# Designing a minibinder against an archaeal Roadblock/LAMTOR2 protein

The target is a Roadblock/LAMTOR2 domain-containing protein from a Candidatus Bathyarchaeota archaeon, possibly just one domain of it.

Target sequence: MKQNAVTETQPLPDTPTIAVGEDNSVFTSLASTLTEIRKLKGVIGYILRSNTAAIVDLPQPETPEYAMLSAQVSDSSKGIAKQFNLTDVESVLVEGKTHKLLCISLGENKIGIFMEKTCAHAWIVKRILL

Starting binder, 88 residues: EEEEEEEEEEEEVFRFTFKDFLEYIRELAKDDEDFNSLRNLIKIARKNGLSRVYMRFKRKKDKDGDEPEEVEILIDIDKEKVVIRIRR

Computed backbone of the complex, before any changes:
Amino acid sequence: MKQNAVTETQPLPDTPTIAVGEDNSVFTSLASTLTEIRKLKGVIGYILRSNTAAIVDLPQPETPEYAMLSAQVSDSSKGIAKQFNLTDVESVLVEGKTHKLLCISLGENKIGIFMEKTCAHAWIVKRILL
Amino acid sequence: EEEEEEEEEEEEVFRFTFKDFLEYIRELAKDDEDFNSLRNLIKIARKNGLSRVYMRFKRKKDKDGDEPEEVEILIDIDKEKVVIRIRR
Repeated sequence: MKQNAVTETQPLPDTPTIAVGEDNSVFTSLASTLTEIRKLKGVIGYILRSNTAAIVDLPQPETPEYAMLSAQVSDSSKGIAKQFNLTDVESVLVEGKTHKLLCISLGENKIGIFMEKTCAHAWIVKRILL
Repeated sequence: EEEEEEEEEEEEVFRFTFKDFLEYIRELAKDDEDFNSLRNLIKIARKNGLSRVYMRFKRKKDKDGDEPEEVEILIDIDKEKVVIRIRR
């Protein structure tokens, strides 16, 4: 019975200075930003993935559905970017009736943020991309 | 020239029904895989009860040529319409 809760209780051992120093520094910076974003009202959770690592902070029962949707949206948008001779998609916002999903790609890092429909996604995009 | 007068409005707006959009994309697609990516996105959106999909693409600053500065594609699942905005 393992728990994935990483501590929000006690600090740390220090951090896992894993591998820092390579492309991981962008990933680590994004993870820190997403931790702040996760605290905003209306944000349900997020997925951050790279070629070597992933962080998933989503409600447990729905995590597989959210991850599948995020991957499917990202894969389909790549084909569309190709048809318009664009290098890559910057962001995709998918709105449902009560929730929305924001997908952003930064290099090899892929981010999916799930939020309530009323959440101000434009601010989130700015904080991640600018 | 300084800023942008952005007036520019070199913004072009194209509006399609889903039928017309699929025909347009089929003519642009270089192979079936590219065409299927769009159809898959629409299918995924319908399966998941989604209302709208907005995609935004931006040109990298160091790139020149004809690529637009920004392209936005709105796919409105409920109204079955697509709007493409291209800003140069």

The site comprises a target helix (L69 to F84), a loop (L86 to V89) and a strand (E90 to E95). The binder lays its second helix against that helix and pairs its second strand with that strand.

Every structure and binding effect here is a computational prediction, not a measurement. Each variant is built on the best design so far, called the reference, and compared with it.

## 1. Positions 30 and 55

Would K to M at position 30 and M to G at position 55 tighten or loosen the grip? Binder K30, in a loop, has no stable contact; strand residue M55 rests on target I80 and V92.

Loosen it greatly, by prediction, leaving no reliable pose. Glycine probably opens a hydrophobic cavity and weakens the strand, though the substitutions are not tested separately.

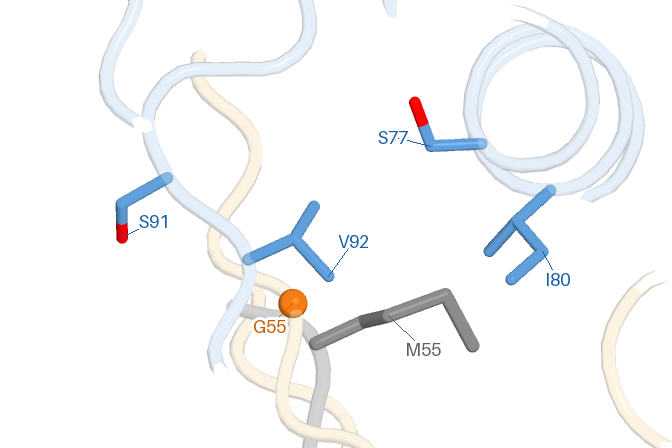
M to G at position 55 near target I80 and V92, with the old side chain gray, the new orange and target residues blue. These views use one predicted model apiece and draw its polar contacts as dashes; the description keeps to bonds found in a majority of the models.

## 2. Positions 57 and 67

True or false: F to Y at position 57 and E to L at position 67 strengthen binding. Strand residue F57 nestles against target A81, L86 and V89; loop residue E67 grazes target N85.

False; predicted binding is essentially unchanged. Y57 keeps that packing and hydrogen-bonds to the backbone of target S77, while L67 makes no lasting contact. The new bond may merely repay the cost of burying a hydroxyl.

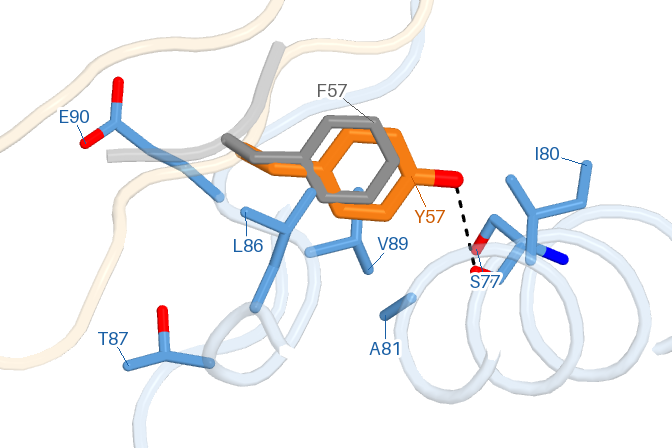
F to Y at position 57, with target S77, A81, L86 and V89.

## 3. Positions 35 and 52

Do F to Y at position 35 and R to W at position 52 do anything to binding? Helix residue F35 brushes target Q83; strand residue R52 forms a backbone bond and salt bridge with target E95.

Yes, they weaken predicted binding. Y35 has no stable contact. W52 keeps the backbone bond and trades the salt bridge for a hydrogen bond and packing on target L93 and E95. These contacts do not clearly explain the decline.

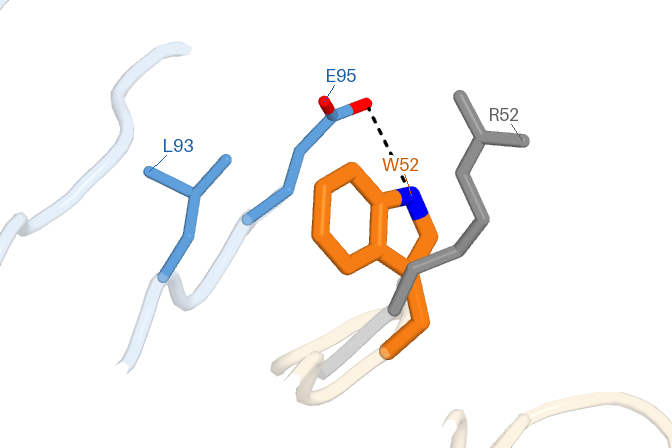
R to W at position 52, beside target L93 and E95.

## 4. Positions 52 and 54

Would R to K at position 52 and Y to T at position 54 tighten or loosen the grip? Binder R52 salt-bridges target E95, and Y54 lies on target L93; both also pair through the backbone.

Tighten it, in the model, and this becomes the reference. The backbone bonds survive and K52 leans on E95, but the salt bridge and L93 packing go, as does binder R56's bridge to target E90. Threonine's preference for strands may help, though the contacts do not explain the gain.

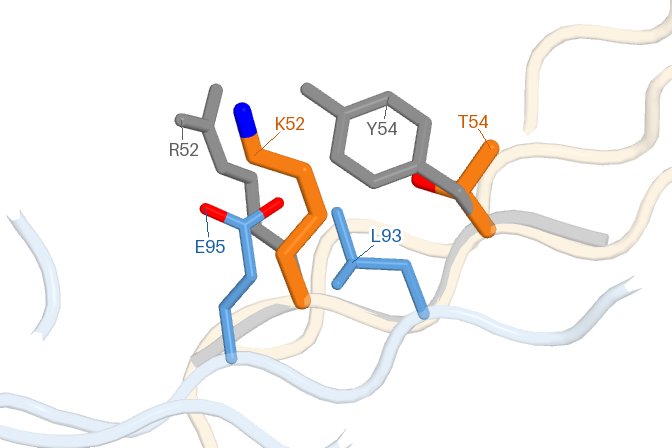
R to K at position 52 and Y to T at position 54, opposite target L93 and E95.

## 5. Positions 34, 56 and 58

True or false: D to Y at position 34, R to K at position 56 and K to A at position 58 strengthen binding. Helix residue D34 salt-bridges target K82 and touches Q83. Binder R56 pairs with target E90 and S91; loop residue K58 salt-bridges E90 and bonds to the T87 and D88 backbone.

False; predicted binding gets weaker. K56 preserves the pairing, but Y34 touches only Q83 and A58 holds only T87. Losing the salt bridges and the D88 bond plausibly contributes.

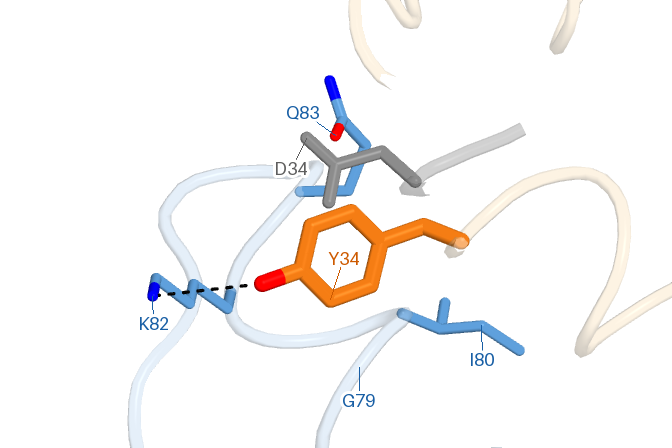
D to Y at position 34, near target K82 and Q83.

## 6. Positions 29, 35 and 73

Do A to F at position 29, F to L at position 35 and I to R at position 73 affect binding at all? Binder A29 and F35 skim target Q83; I73, on the third strand, meets target F84.

Yes, predicted binding falls sharply, and no dependable pose emerges. Arginine in a hydrophobic contact is one suspect, crowding by F29 another.

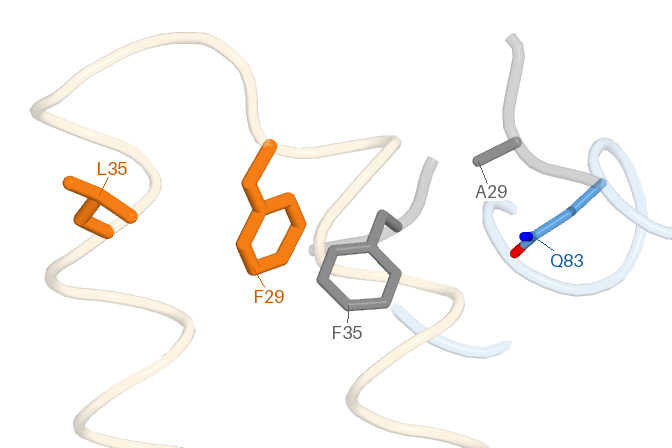
A to F at position 29 and F to L at position 35, overlaid on the reference pose near target Q83.

## 7. Positions 55 and 56

Would M to I at position 55 and R to N at position 56 tighten or loosen the grip? Binder M55 contacts target S77, I80 and V92; R56 pairs with target E90 and S91.

Neither, the prediction suggests. I55 exchanges I80 for target V89, N56 maintains the pairing, and binder K58 loses its salt bridge. Isoleucine seems an adequate hydrophobic replacement.

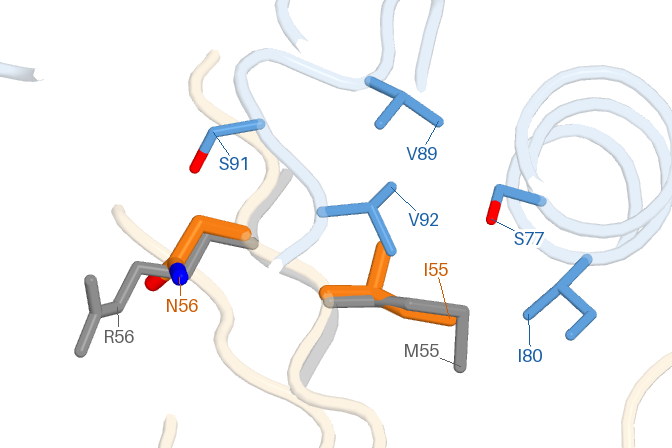
M to I at position 55 and R to N at position 56, with target I80, V89, S91 and V92.

## 8. Positions 55, 56 and 59

True or false: M to I at position 55, R to Y at position 56 and R to P at position 59 strengthen binding. Binder M55 and R56 sit as before; loop residue R59 lies against target L86.

True, predicted binding improves, and all three carry forward. I55 reaches target S77, I80, V89 and V92, Y56 adds packing on S91, and P59 grazes T87 and E90. Since I55 brought no gain alongside N56, tyrosine's packing or proline's rigidity may make the difference.

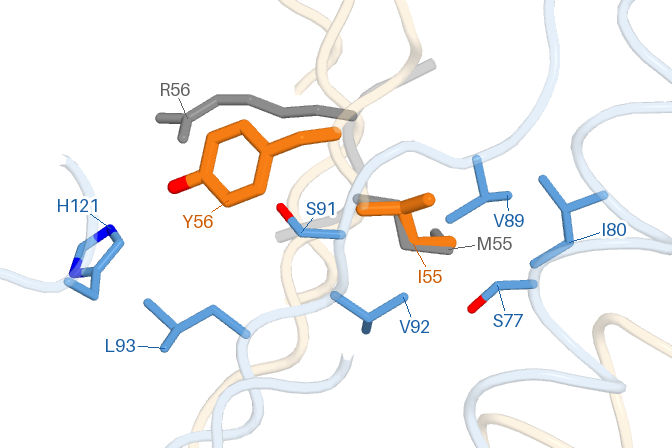
M to I at position 55 and R to Y at position 56, with target I80, V89, S91 and V92.

## 9. Positions 56 and 58

Do Y to K at position 56 and K to L at position 58 do anything to binding? Binder Y56 lies over target S91; K58 rests on target D88 and E90 and bonds to the loop's backbone.

Not really; the prediction is neutral. L58 reproduces lysine's contacts. K56 gains a salt bridge to E90, perhaps offsetting its lost S91 packing and I55's lost contact with target I80.

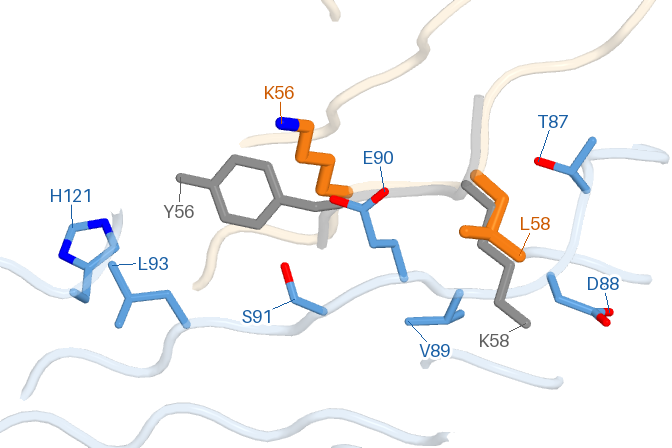
Y to K at position 56 and K to L at position 58, near target D88, E90 and S91.

## 10. Positions 44 and 52

Would I to V at position 44 and K to M at position 52 tighten or loosen the grip? Helix residue I44 touches target Q72; K52 pairs with and leans on target E95.

Neither, likely: modelled binding holds steady. Both new residues keep those contacts, suggesting that position 52 needs no positive charge.

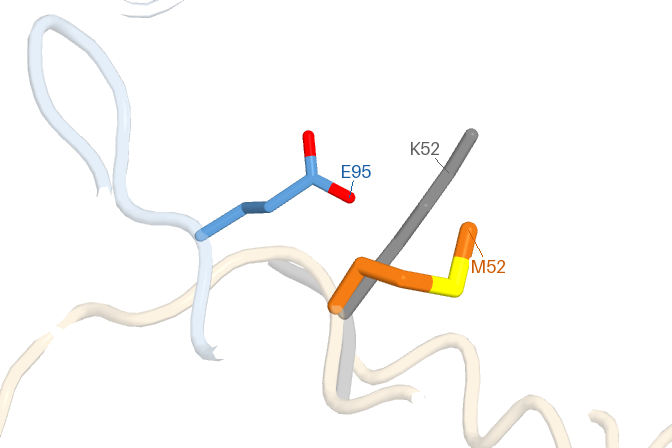
K to M at position 52, beside target E95.

## 11. Positions 25 and 58

True or false: I to G at position 25 and K to L at position 58 strengthen binding. Binder I25, in the first helix, presses on target Q83 and F84; K58 holds target T87, D88 and E90.

True, computed binding improves, making this the reference. L58 keeps lysine's contacts, while G25's backbone hydrogen-bonds to Q83. Binder L41 now reaches target I80, and binder N48 reaches target L69. Removing bulk may let the helices settle closer, although G25 is not tested alone.

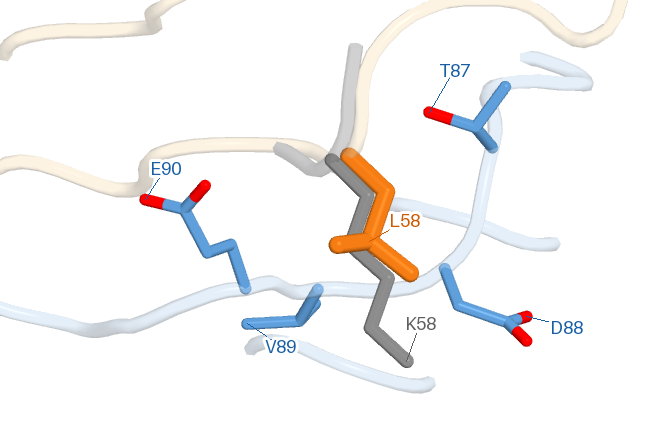
K to L at position 58, with target T87, D88 and E90.

## 12. Positions 37 and 57

Do S to H at position 37 and F to H at position 57 change binding at all? Helix residue S37 sits against target S76 and G79; F57 fills the pocket of target A81, L86 and V89.

Yes, they weaken it in the model. H37 retains only G79, and H57 touches L86 and D88, losing A81 and V89. Histidine is probably too polar for the pocket, and may be too bulky at 37.

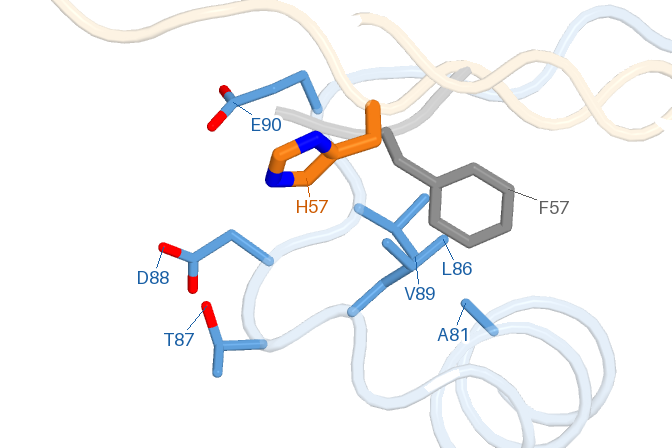
F to H at position 57, near target A81, L86, D88 and V89.

## 13. Positions 37, 44 and 57

Would S to D at position 37, I to V at position 44 and F to W at position 57 tighten or loosen the grip? Binder S37 meets target S76 and G79, I44 meets Q72, and F57 occupies its pocket.

Loosen it markedly, the model predicts. D37 and V44 keep their contacts and W57 adds target I80 and D88, but binder G25 loses its bond to target Q83. As V44 was tolerated earlier, an oversized ring or a buried charge at 37 is the likelier cause.

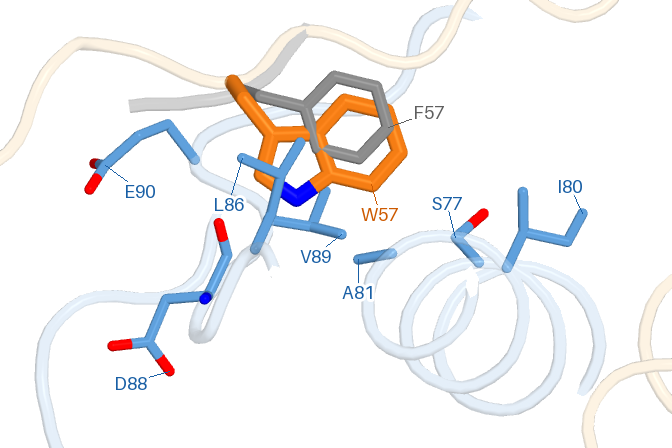
F to W at position 57, among target I80, A81, L86, D88 and V89.

## 14. Positions 28 and 34

True or false: L to I at position 28 and D to Y at position 34 strengthen binding. Binder L28, in the first helix, covers target F84; D34 touches target Q83.

False; binding is predicted to weaken. I28 loses F84, and although Y34 keeps Q83, binder G25's bond and L41's contact with target I80 disappear. The altered shapes may unseat the helices.

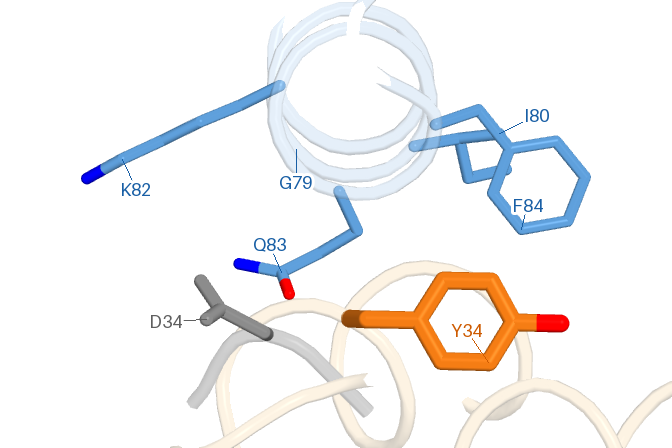
D to Y at position 34, with target K82, Q83 and F84.

## 15. Positions 56 and 57

Do Y to K at position 56 and F to L at position 57 do anything to binding? Binder Y56 pairs with target E90 and S91; F57 contacts target A81, L86 and V89.

Yes, predicted binding weakens. K56 keeps the pairing, but L57 misses A81 and binder I55 loses target I80. K56 appeared in a neutral variant earlier, so leucine underfilling the pocket is the likelier reason.

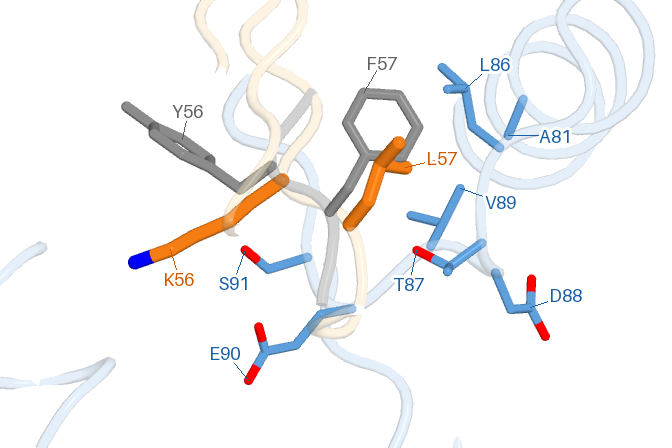
Y to K at position 56 and F to L at position 57, near target A81, L86, V89 and S91.

## 16. Positions 41, 50 and 57

Would L to K at position 41, L to D at position 50 and F to L at position 57 tighten or loosen the grip? Helix residue L41 covers target V73, S76 and I80, loop residue L50 covers target L69 and V94, and F57 sits in its pocket.

Loosen it drastically, by prediction, with no trustworthy pose remaining. Charges on these hydrophobic patches probably compound the loss of the ring.

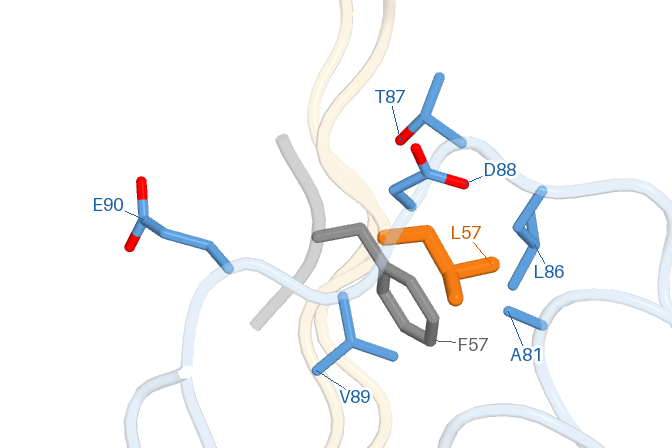
F to L at position 57, overlaid on the reference pose near target A81, L86 and V89.

## 17. Positions 38, 51 and 58

True or false: L to F at position 38, S to K at position 51 and L to I at position 58 strengthen binding. Helix residue L38 touches target I80, strand residue S51 pairs with target E95, and L58 holds target T87, D88 and E90.

False; computed binding stays about level. Those contacts persist, and K51 adds target G96 and K97. Binder L41 and I55 lose I80, however, so gains and losses may cancel.

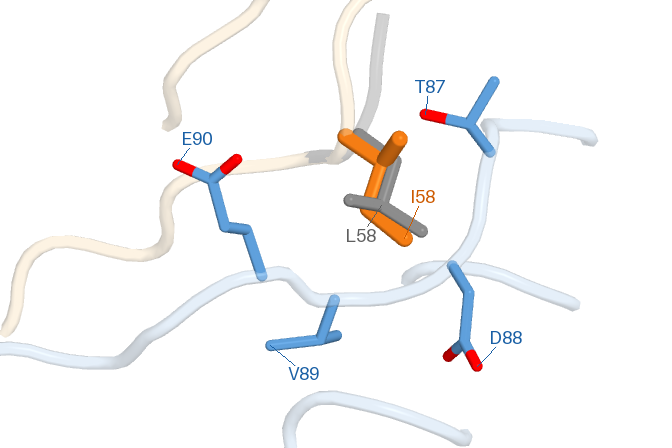
L to I at position 58, with target T87, D88 and E90.

## 18. Positions 57 and 58

Do F to K at position 57 and L to I at position 58 affect binding at all? Binder F57 rests on target A81, L86 and V89; L58 bonds to the backbone of target T87 and D88.

Yes, they weaken predicted binding severely. K57 retains only L86, and I58 only packing on target E90. I58 kept its backbone bonds in the previous variant, pointing to lysine's charge as a poor match for the pocket.

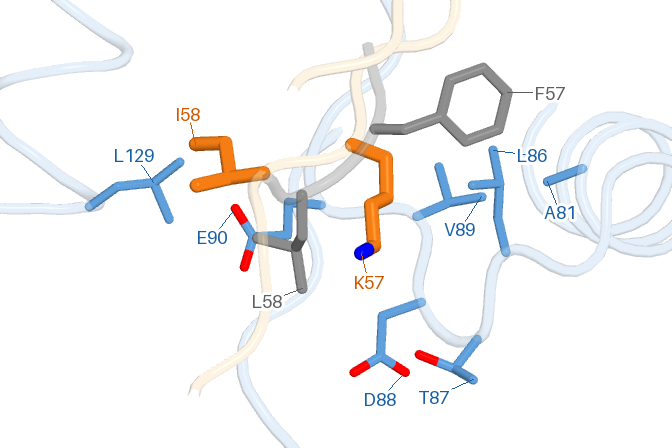
F to K at position 57 and L to I at position 58, near target A81, L86, V89 and E90.

## 19. Positions 41 and 60

Would L to E at position 41 and K to L at position 60 tighten or loosen the grip? Binder L41 lies on target V73, S76 and I80; loop residue K60 touches target T87.

Loosen it substantially, in the model. L60 keeps T87, but E41 contacts only Q72 and S76, and binder D34, S37 and I44 lose contacts too. Glutamate probably shuns the hydrophobic patch and displaces the helix.

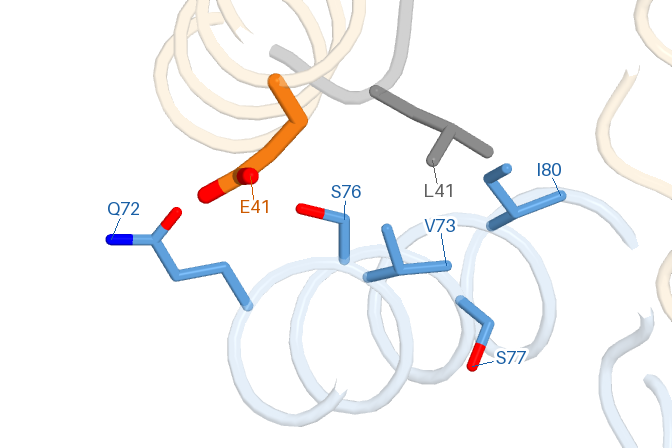
L to E at position 41, near target Q72, V73, S76 and I80.

## What this target wants

Variant 11 is the best overall, with a confidently modelled interface and far better predicted binding than the start. It carries G25, K52, T54, I55, Y56, L58 and P59.

Final sequence: EEEEEEEEEEEEVFRFTFKDFLEYGRELAKDDEDFNSLRNLIKIARKNGLSKVTIYFLPKKDKDGDEPEEVEILIDIDKEKVVIRIRR

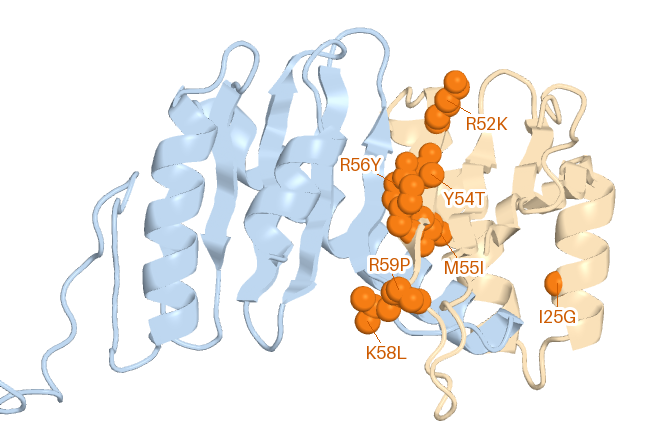
The final complex, with the target pale blue, the binder pale orange and side chains that differ from the start as orange spheres.

The predictions favor a binder strand whose backbone, at positions 51, 52, 54, 56 and 58, bonds along the target from E95 back to T87. Several of these positions tolerate varied side chains, and salt bridges appear dispensable.

Hydrophobic packing looks more demanding. The models favor F or Y at binder position 57 against target A81, L86 and V89, I or M at 55 against V92, and leucines at 41 and 50 over V73, I80, L69 and V94. Binder F21, Y24 and L28 surround target F84, with G25 bonding to Q83 alongside.

Judging from variants with several substitutions each, the predictions disfavor charges at binder positions 41, 50, 57 and 73, glycine at 55, tyrosine at 34, H or D at 37, and H, L or W at 57.